# Mutations in a nanobody designed against a Sodalis phosphotransferase IIB component

The target is the putative cellobiose-specific transporter phosphotransferase IIB component from Sodalis.

Target sequence: MTKILICCISGTTATMLAKKINKLARDQNRDIITSATGQDNFAIAAPLYDAFLIGPHITYKLNYFSSLIPDHKPIKVINGSDYITMNAEKILNDFIAGQTPVS

Starting nanobody, numbered sequentially along the chain: QVQLQESGGGLVQAGGSLRLSCATSTHLSDDYNVAWFRQAPGKEREFVAVLVFSNGGTDYANSVKNRFTISRDNAKNTVYLQMNSLKPEDTAVYYCAAGNSWYGNVRPGRYANWGQGTQVTVSS

Predicted starting complex, target first:
Amino acid sequence: MTKILICCISGTTATMLAKKINKLARDQNRDIITSATGQDNFAIAAPLYDAFLIGPHITYKLNYFSSLIPDHKPIKVINGSDYITMNAEKILNDFIAGQTPVS
Amino acid sequence: QVQLQESGGGLVQAGGSLRLSCATSTHLSDDYNVAWFRQAPGKEREFVAVLVFSNGGTDYANSVKNRFTISRDNAKNTVYLQMNSLKPEDTAVYYCAAGNSWYGNVRPGRYANWGQGTQVTVSS
Repeated sequence: MTKILICCISGTTATMLAKKINKLARDQNRDIITSATGQDNFAIAAPLYDAFLIGPHITYKLNYFSSLIPDHKPIKVINGSDYITMNAEKILNDFIAGQTPVS
Repeated sequence: QVQLQESGGGLVQAGGSLRLSCATSTHLSDDYNVAWFRQAPGKEREFVAVLVFSNGGTDYANSVKNRFTISRDNAKNTVYLQMNSLKPEDTAVYYCAAGNSWYGNVRPGRYANWGQGTQVTVSS
């Protein structure tokens, strides 16, 4: 089970996106579960998760968020257009592709 | 493999400006982040700035905020670091690095592709 945390400003948009990603993961039989949080709760929530998605409007906090997670855990800013359109399929597929090791 | 080459370093007086360039051997897609790091003698390599290619967003180390600006020219396959109001503590070898957007964050161990470095020396 891979646990993904989506963080946006307040957590509202991230919650809606997480629900869409979780439905898609279930439909594809993927062992992935996604949760959401606001930026003020990231530090408390982060230790429970394996990978992190950051809303594009808080890119300026990437250094801070990265400092709160272990070096081996991935963290990515969500593509702006995918976030605005809530393109859960693209976001999930990018995550899966991005976990393939570069050899 | 992506090859990176820094240029633009040199000697400058405190308060001055320099612009560093990081030329990439090929066009980098939105799957990349590019960052600048620096290393002073006897110190660990430290994060300076990152450019997130997928949305053009940036972040900076607190020590350089409002003085340094990272930017990109896609037509030239080049990432820049504009350094203004330079201080003696900015003296270091500056490195650019490119990495996968999932692993290319603010930590140097997450970057797979590095330039050779360019020396910046700020005299008082």

All structures and binding outcomes here are computed predictions, not measurements.

## p.Trp102Asp

Binder Trp102, in CDR3, rests against target Leu53, Pro74, Lys76 and Phe95 and shares a backbone hydrogen bond with Ile75. The p.Trp102Asp variant is predicted to bind far more weakly than the starting nanobody, which remains the working design. No reliable pose emerges. A small, charged aspartate probably cannot replace the indole ring on this largely hydrophobic patch.

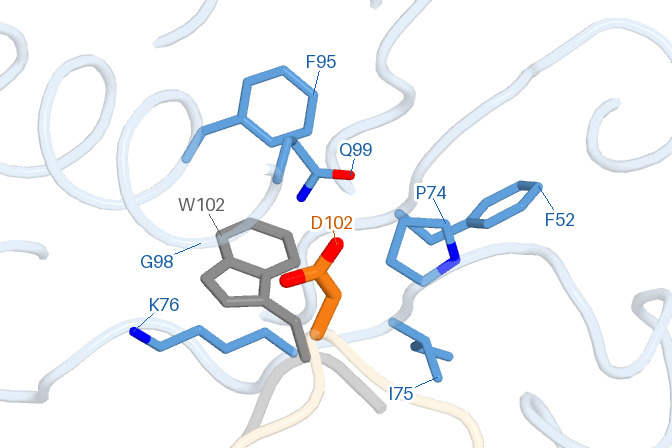
Binder p.Trp102Asp is overlaid on the earlier pose near target Pro74, Lys76 and Phe95, with the old side chain gray, the new one orange and target residues blue. These views use one predicted model apiece and draw its polar contacts as dashes; the text goes by what most predictions agree on, which may be fewer bonds.

## p.Arg110Trp

Binder Arg110, in CDR3, contacts target Asp71 and His72 and hydrogen-bonds to the Asp71 backbone. Relative to the working design, p.Arg110Trp makes the nanobody a poorer predicted binder. Its placement is uncertain, but a rigid aromatic ring likely suits this polar loop less than a flexible, positive side chain.

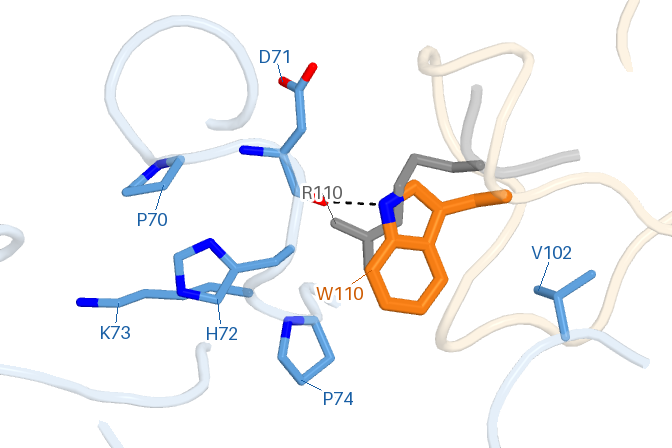
Binder p.Arg110Trp is shown with target Asp71, His72 and Lys73.

## p.Asp59Glu and p.Tyr103Leu

Binder Asp59, in CDR2, contacts target Tyr60 and Asn63 and hydrogen-bonds to the Leu62 and Asn63 backbone. Binder Tyr103, in CDR3, touches target Pro74 and hydrogen-bonds to Gln99. In the modeled complex, this variant binds far less favorably than the working design. Its contacts cannot be assigned. Glutamate may overreach the backbone groups, although neither mutation is tested alone.

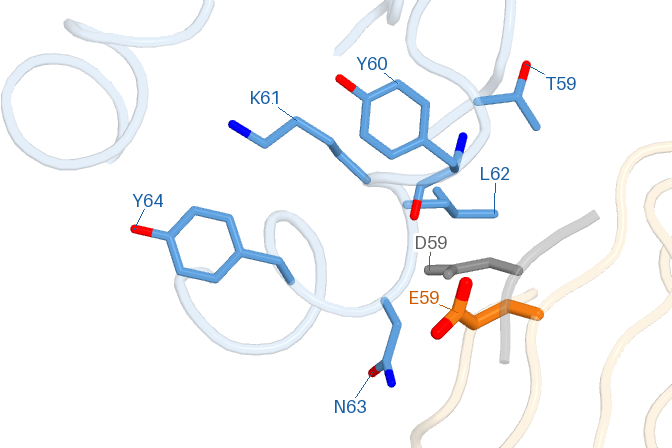
Binder p.Asp59Glu is shown with target Tyr60, Leu62 and Asn63.

## p.Asp59Thr and p.Arg110Ile

Both binder residues hydrogen-bond to target backbone, Asp59 at Leu62 and Asn63, and Arg110 at Asp71. The predicted verdict is a severely impaired binder. The model settles on no dependable pose. Threonine lacks the carboxylate and isoleucine's side chain cannot hydrogen-bond, so two polar anchors may fail together.

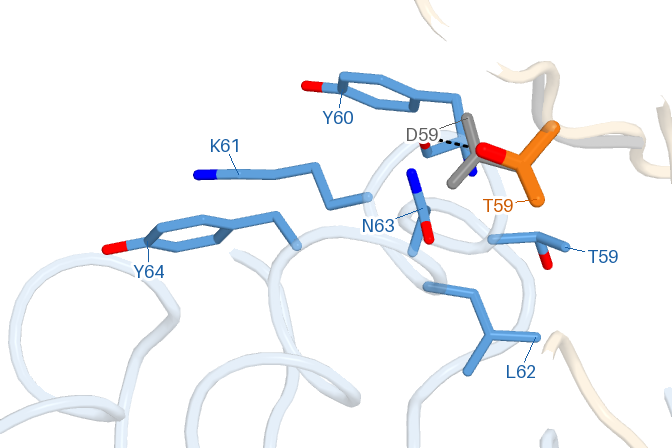
Binder p.Asp59Thr appears beside target Tyr60, Leu62 and Asn63.

## p.Val52Leu and p.Ser54Pro

In the binder's CDR2, Val52 sits against target Thr59 and Val77, while Ser54 touches target Asn79 and bonds to it through its own backbone. This variant is expected to bind much less strongly. Its pose is unresolved. Leucine may crowd the site, and proline, which lacks a backbone NH, may distort the loop.

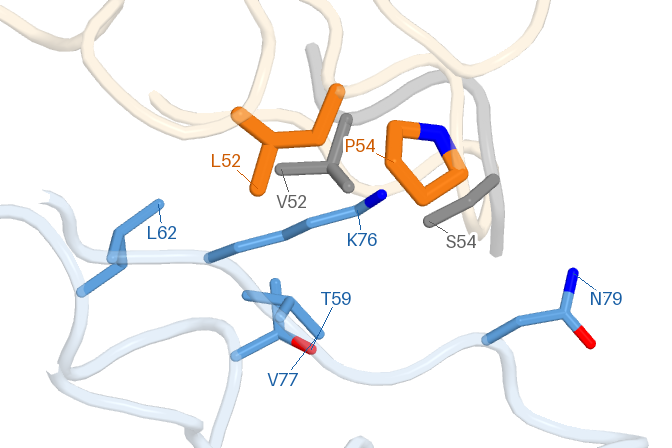
Binder p.Val52Leu and p.Ser54Pro are shown with target Thr59, Val77 and Asn79.

## p.Ser101Glu and p.Tyr103Met

Two binder CDR3 residues change: Ser101, which touches target Lys76, and Tyr103, which meets target Pro74 and Gln99. The computed outcome for binding is a decline. With no trustworthy pose, the cause is unclear, but offering the target's lysine an opposite charge brings no net gain in this pairing.

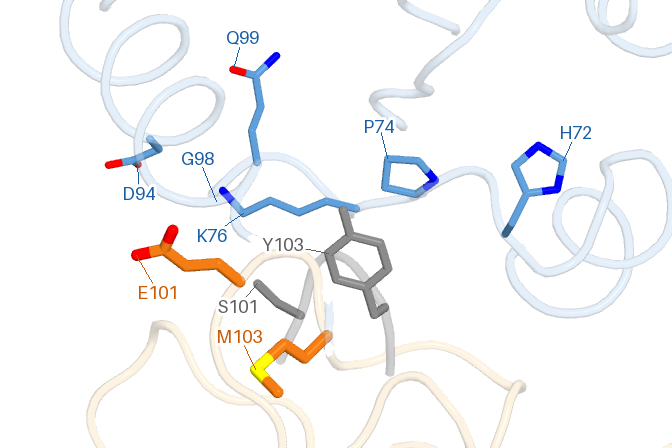
Binder p.Ser101Glu and p.Tyr103Met are shown with target Pro74, Lys76 and Gln99.

## p.Asn55Lys and p.Asn105Asp

Binder Asn55, in CDR2, hydrogen-bonds to target Thr59, while binder Asn105, in CDR3, only grazes target Ser66 and Ile75. Against the working design, the variant is predicted to bind far more weakly. It cannot be placed reliably. Lysine may be too long to keep the hydrogen bond, though the new aspartate could also contribute.

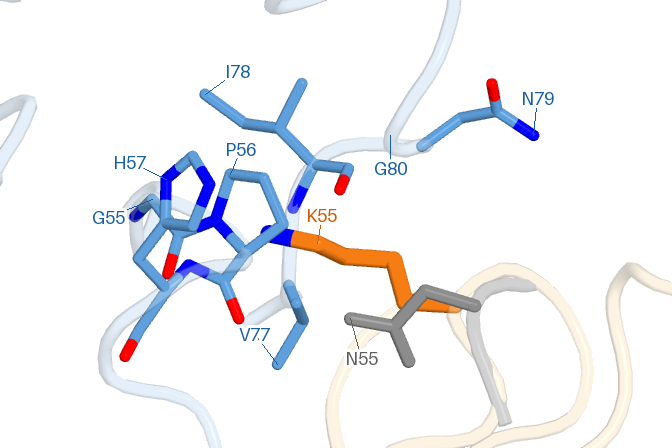
Binder p.Asn55Lys is overlaid on the earlier pose near target Pro56, Val77 and Asn79.

## p.Ser54Gly

Binder Ser54 lies against target Asn79 and hydrogen-bonds to it through the CDR2 backbone. Relative to the working design, p.Ser54Gly makes the nanobody a better predicted binder, and it is carried forward. Gly54 only brushes target Asn79 and Gly80, while binder Ser101 gains a hydrogen bond to target Lys76. Glycine's flexibility may let the neighboring loops settle more favorably.

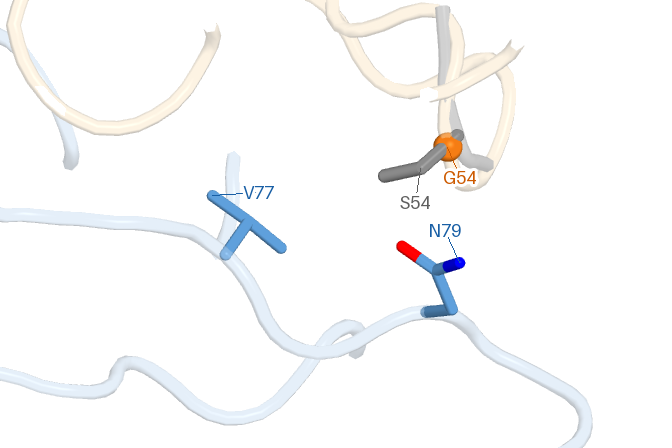
Binder p.Ser54Gly is shown with target Val77 and Asn79.

## p.Gly54Ser and p.Asn55Asp

Binder Gly54 lightly touches target Asn79 and Gly80. Binder Asn55 now contacts target Pro56 and hydrogen-bonds to its backbone and to Thr59. In the modeled complex, this variant binds far less favorably than the working design. No clear pose emerges. Restoring serine merely undoes the previous gain, so the larger loss suggests that aspartate at 55 is itself unfavorable.

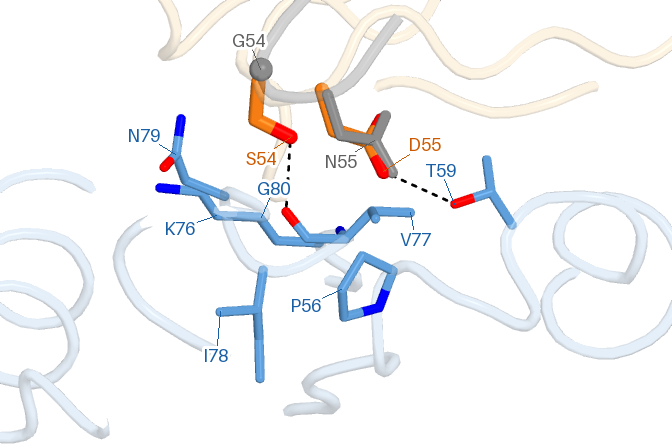
Binder p.Gly54Ser and p.Asn55Asp are shown with target Pro56, Thr59 and Asn79.

## p.Ser101Asn

Binder Ser101 hydrogen-bonds to target Lys76 in the working design. The predicted verdict on p.Ser101Asn is an impaired binder. Asn101 still touches the lysine but makes no hydrogen bond to it. The larger amide probably fits this spot less well than a small side chain.

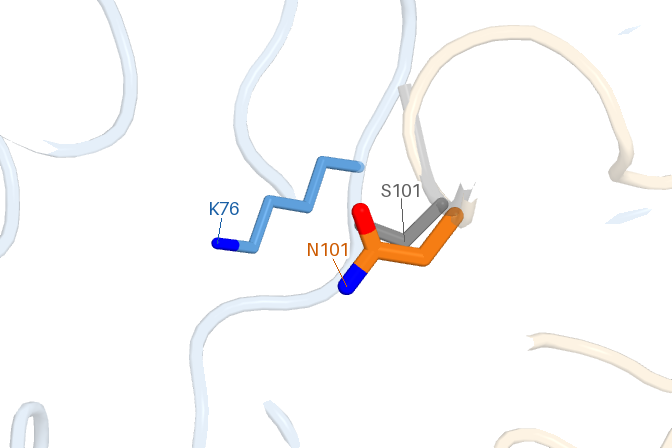
Binder p.Ser101Asn appears beside target Lys76.

## p.Asp59Trp

Binder Asp59 contacts target Tyr60 and Asn63 and bonds to the Leu62 and Asn63 backbone. The p.Asp59Trp variant is expected to bind much less strongly. Its placement is unreliable. Tryptophan adds bulk and cannot accept hydrogen bonds as a carboxylate does, which plausibly explains why this mutation is costly on its own.

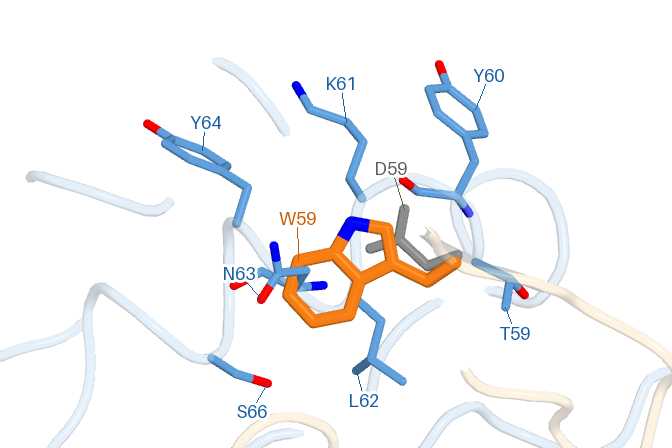
Binder p.Asp59Trp is overlaid on the earlier pose near target Tyr60, Leu62 and Asn63.

## p.Asn55Ser and p.Ser101Ala

Smaller residues replace binder Asn55, which hydrogen-bonds to target Pro56 and Thr59, and binder Ser101, which bonds to target Lys76. The computed outcome for binding is an improvement, and both mutations join the working design.

Binder Ser55 loses the bond to the target Pro56 backbone but still touches that residue and bonds to Thr59. Binder Ala101 rests on target Lys76, and binder Gly54 gains a backbone hydrogen bond with target Gly80. Smaller side chains may permit a closer fit, though neither mutation can be credited separately.

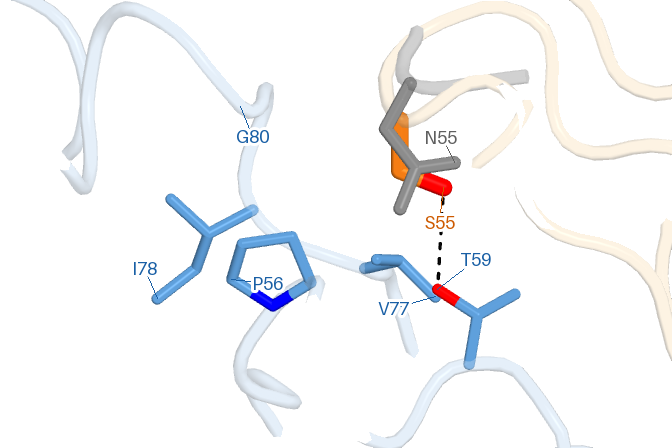
Binder p.Asn55Ser is shown with target Pro56, Thr59 and Gly80.

## p.Val52Ile and p.Arg110Asn

Binder Val52 contacts target Thr59 and Val77, while binder Arg110 now only skims target Asp71 and His72. Against the working design, the variant is predicted to bind far more weakly. In the binder, Ile52 keeps the same partners, Asn110 grazes target Asp71, and Ser55 loses its hydrogen bond to target Thr59. Extra bulk at 52 may shift CDR2, but these modest changes do not fully explain so large a loss.

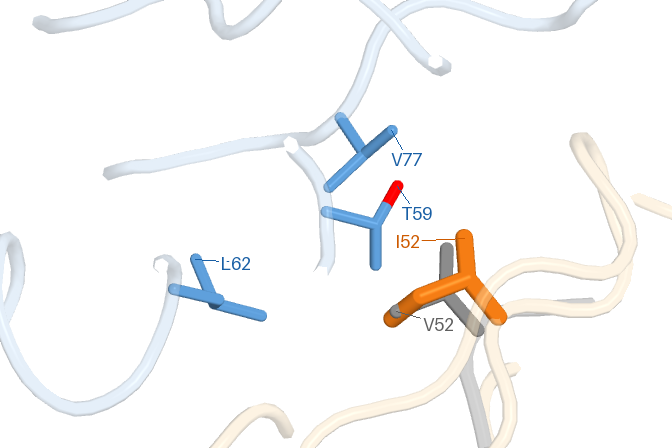
Binder p.Val52Ile is shown with target Thr59, Leu62 and Val77.

## p.Gly57Arg and p.Asp59Gly

In CDR2, binder Gly57 just reaches target Thr59, while binder Asp59 contacts target Tyr60 and bonds to the Leu62 and Asn63 backbone. Relative to the working design, these mutations make a far poorer predicted binder. The pose is undetermined. Losing the carboxylate is a likely cause, though arginine may also crowd the interface.

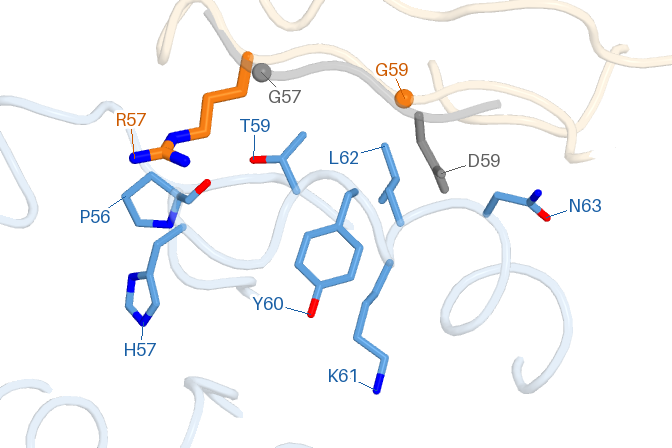
Binder p.Gly57Arg and p.Asp59Gly are shown with target Thr59, Tyr60, Leu62 and Asn63.

## p.Gly57Asp and p.Tyr103Lys

Binder Gly57 makes marginal contact with target Thr59, and binder Tyr103 leans on target Pro74. In the modeled complex, this variant binds far less favorably than the working design. No dependable contacts are available to explain this. Either new charge could be costly if it sheds water without finding a partner.

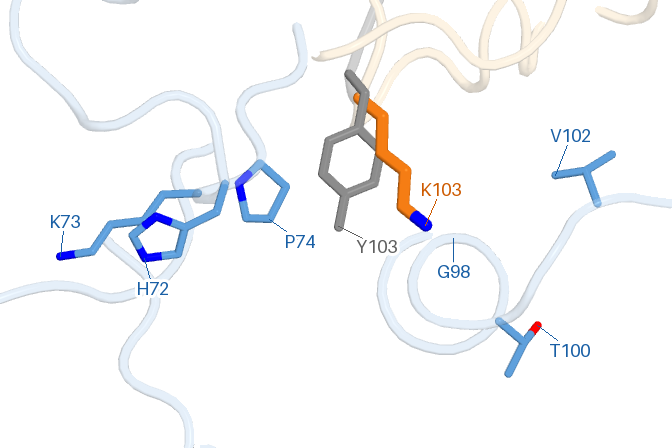
Binder p.Tyr103Lys appears with target His72, Lys73 and Pro74.

## p.Thr58Ser and p.Tyr103Gly

Binder Thr58, in CDR2, brushes target Thr59 and Tyr60, while binder Tyr103 contacts target Pro74. The predicted verdict is an improved binder, and both mutations are kept.

Ser58 retains the same light contacts, and Gly103 grazes target Ile75. Binder Trp102 loses its backbone hydrogen bond with target Ile75 and gains a hydrogen bond to Asp94. Removing the neighboring ring may let the tryptophan reseat, although the two mutations are not separated.

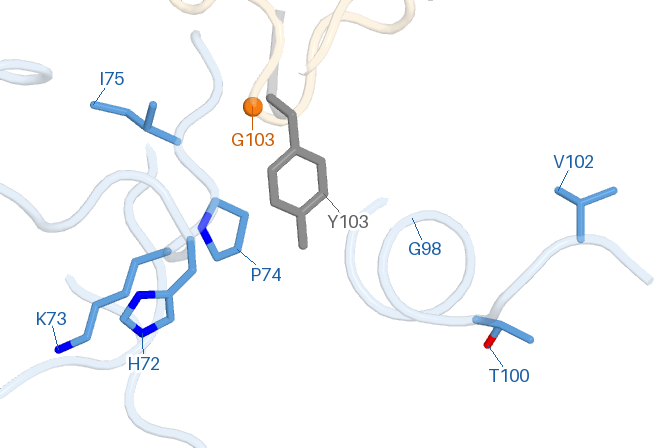
Binder p.Tyr103Gly is shown with target Pro74 and Ile75.

## p.Val50Ile and p.Ser55Asp

In CDR2, binder Val50 scarcely reaches target Leu62, while binder Ser55 touches target Pro56 and hydrogen-bonds to Thr59. This variant is expected to bind much less strongly, so the working design stands. Ile50 makes fuller contact with target Leu62, while Asp55 stays against target Pro56 without the Thr59 bond. The earlier p.Asn55Asp result points to aspartate as a likely cause, though isoleucine may contribute.

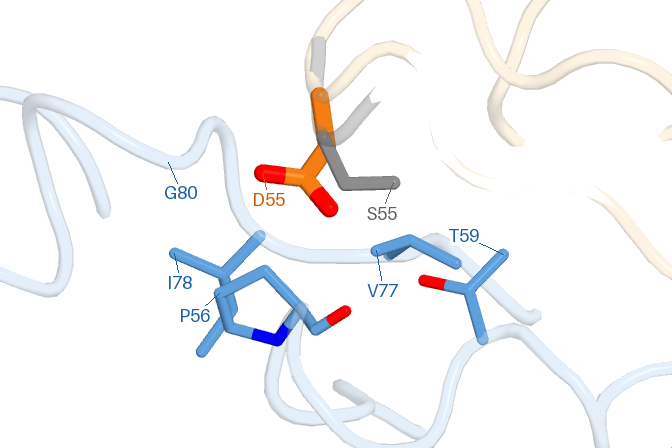
Binder p.Ser55Asp is shown with target Pro56, Thr59 and Val77.

## The resulting design

The best design carries p.Ser54Gly, p.Asn55Ser, p.Thr58Ser, p.Ser101Ala and p.Tyr103Gly. It is predicted to bind far better than the starting nanobody, with moderate confidence in the modeled interface.

Final sequence: QVQLQESGGGLVQAGGSLRLSCATSTHLSDDYNVAWFRQAPGKEREFVAVLVFGSGGSDYANSVKNRFTISRDNAKNTVYLQMNSLKPEDTAVYYCAAGNAWGGNVRPGRYANWGQGTQVTVSS

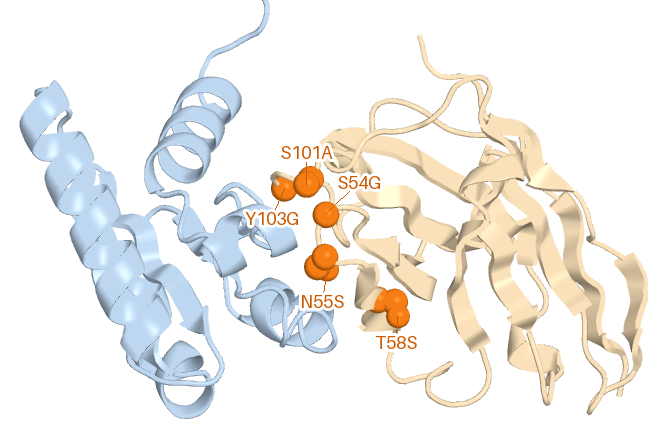
The final complex shows the target in pale blue and the binder in pale orange, with side chains that differ from the start as orange spheres.

## What this target wants from a binder

The predictions favor keeping two binder anchors. Trp102 supplies a large aromatic surface against target Leu53, Pro74, Ile75, Lys76 and Phe95. Asp59 offers a short carboxylate to the target backbone at Leu62 and Asn63, and every variant replacing it fares far worse.

Binder Arg110 is also favored, hydrogen-bonding to the target Asp71 and His72 backbone in the final model. Binder Arg107 forms a salt bridge with target Asp71, and binder Phe47 and Val106 contact target Asn63, though no variant tests these three positions.

Around the anchors, the predictions favor small, uncharged binder residues: glycine at 54 and 103, alanine at 101, serine at 58, and serine at 55 to hydrogen-bond with target Thr59. Every retained mutation shrinks a side chain, although only p.Ser54Gly is tested alone. The predictions disfavor added bulk at 101 and, on evidence from paired mutations, charge at 55 or 57 and side chains larger than valine at 52.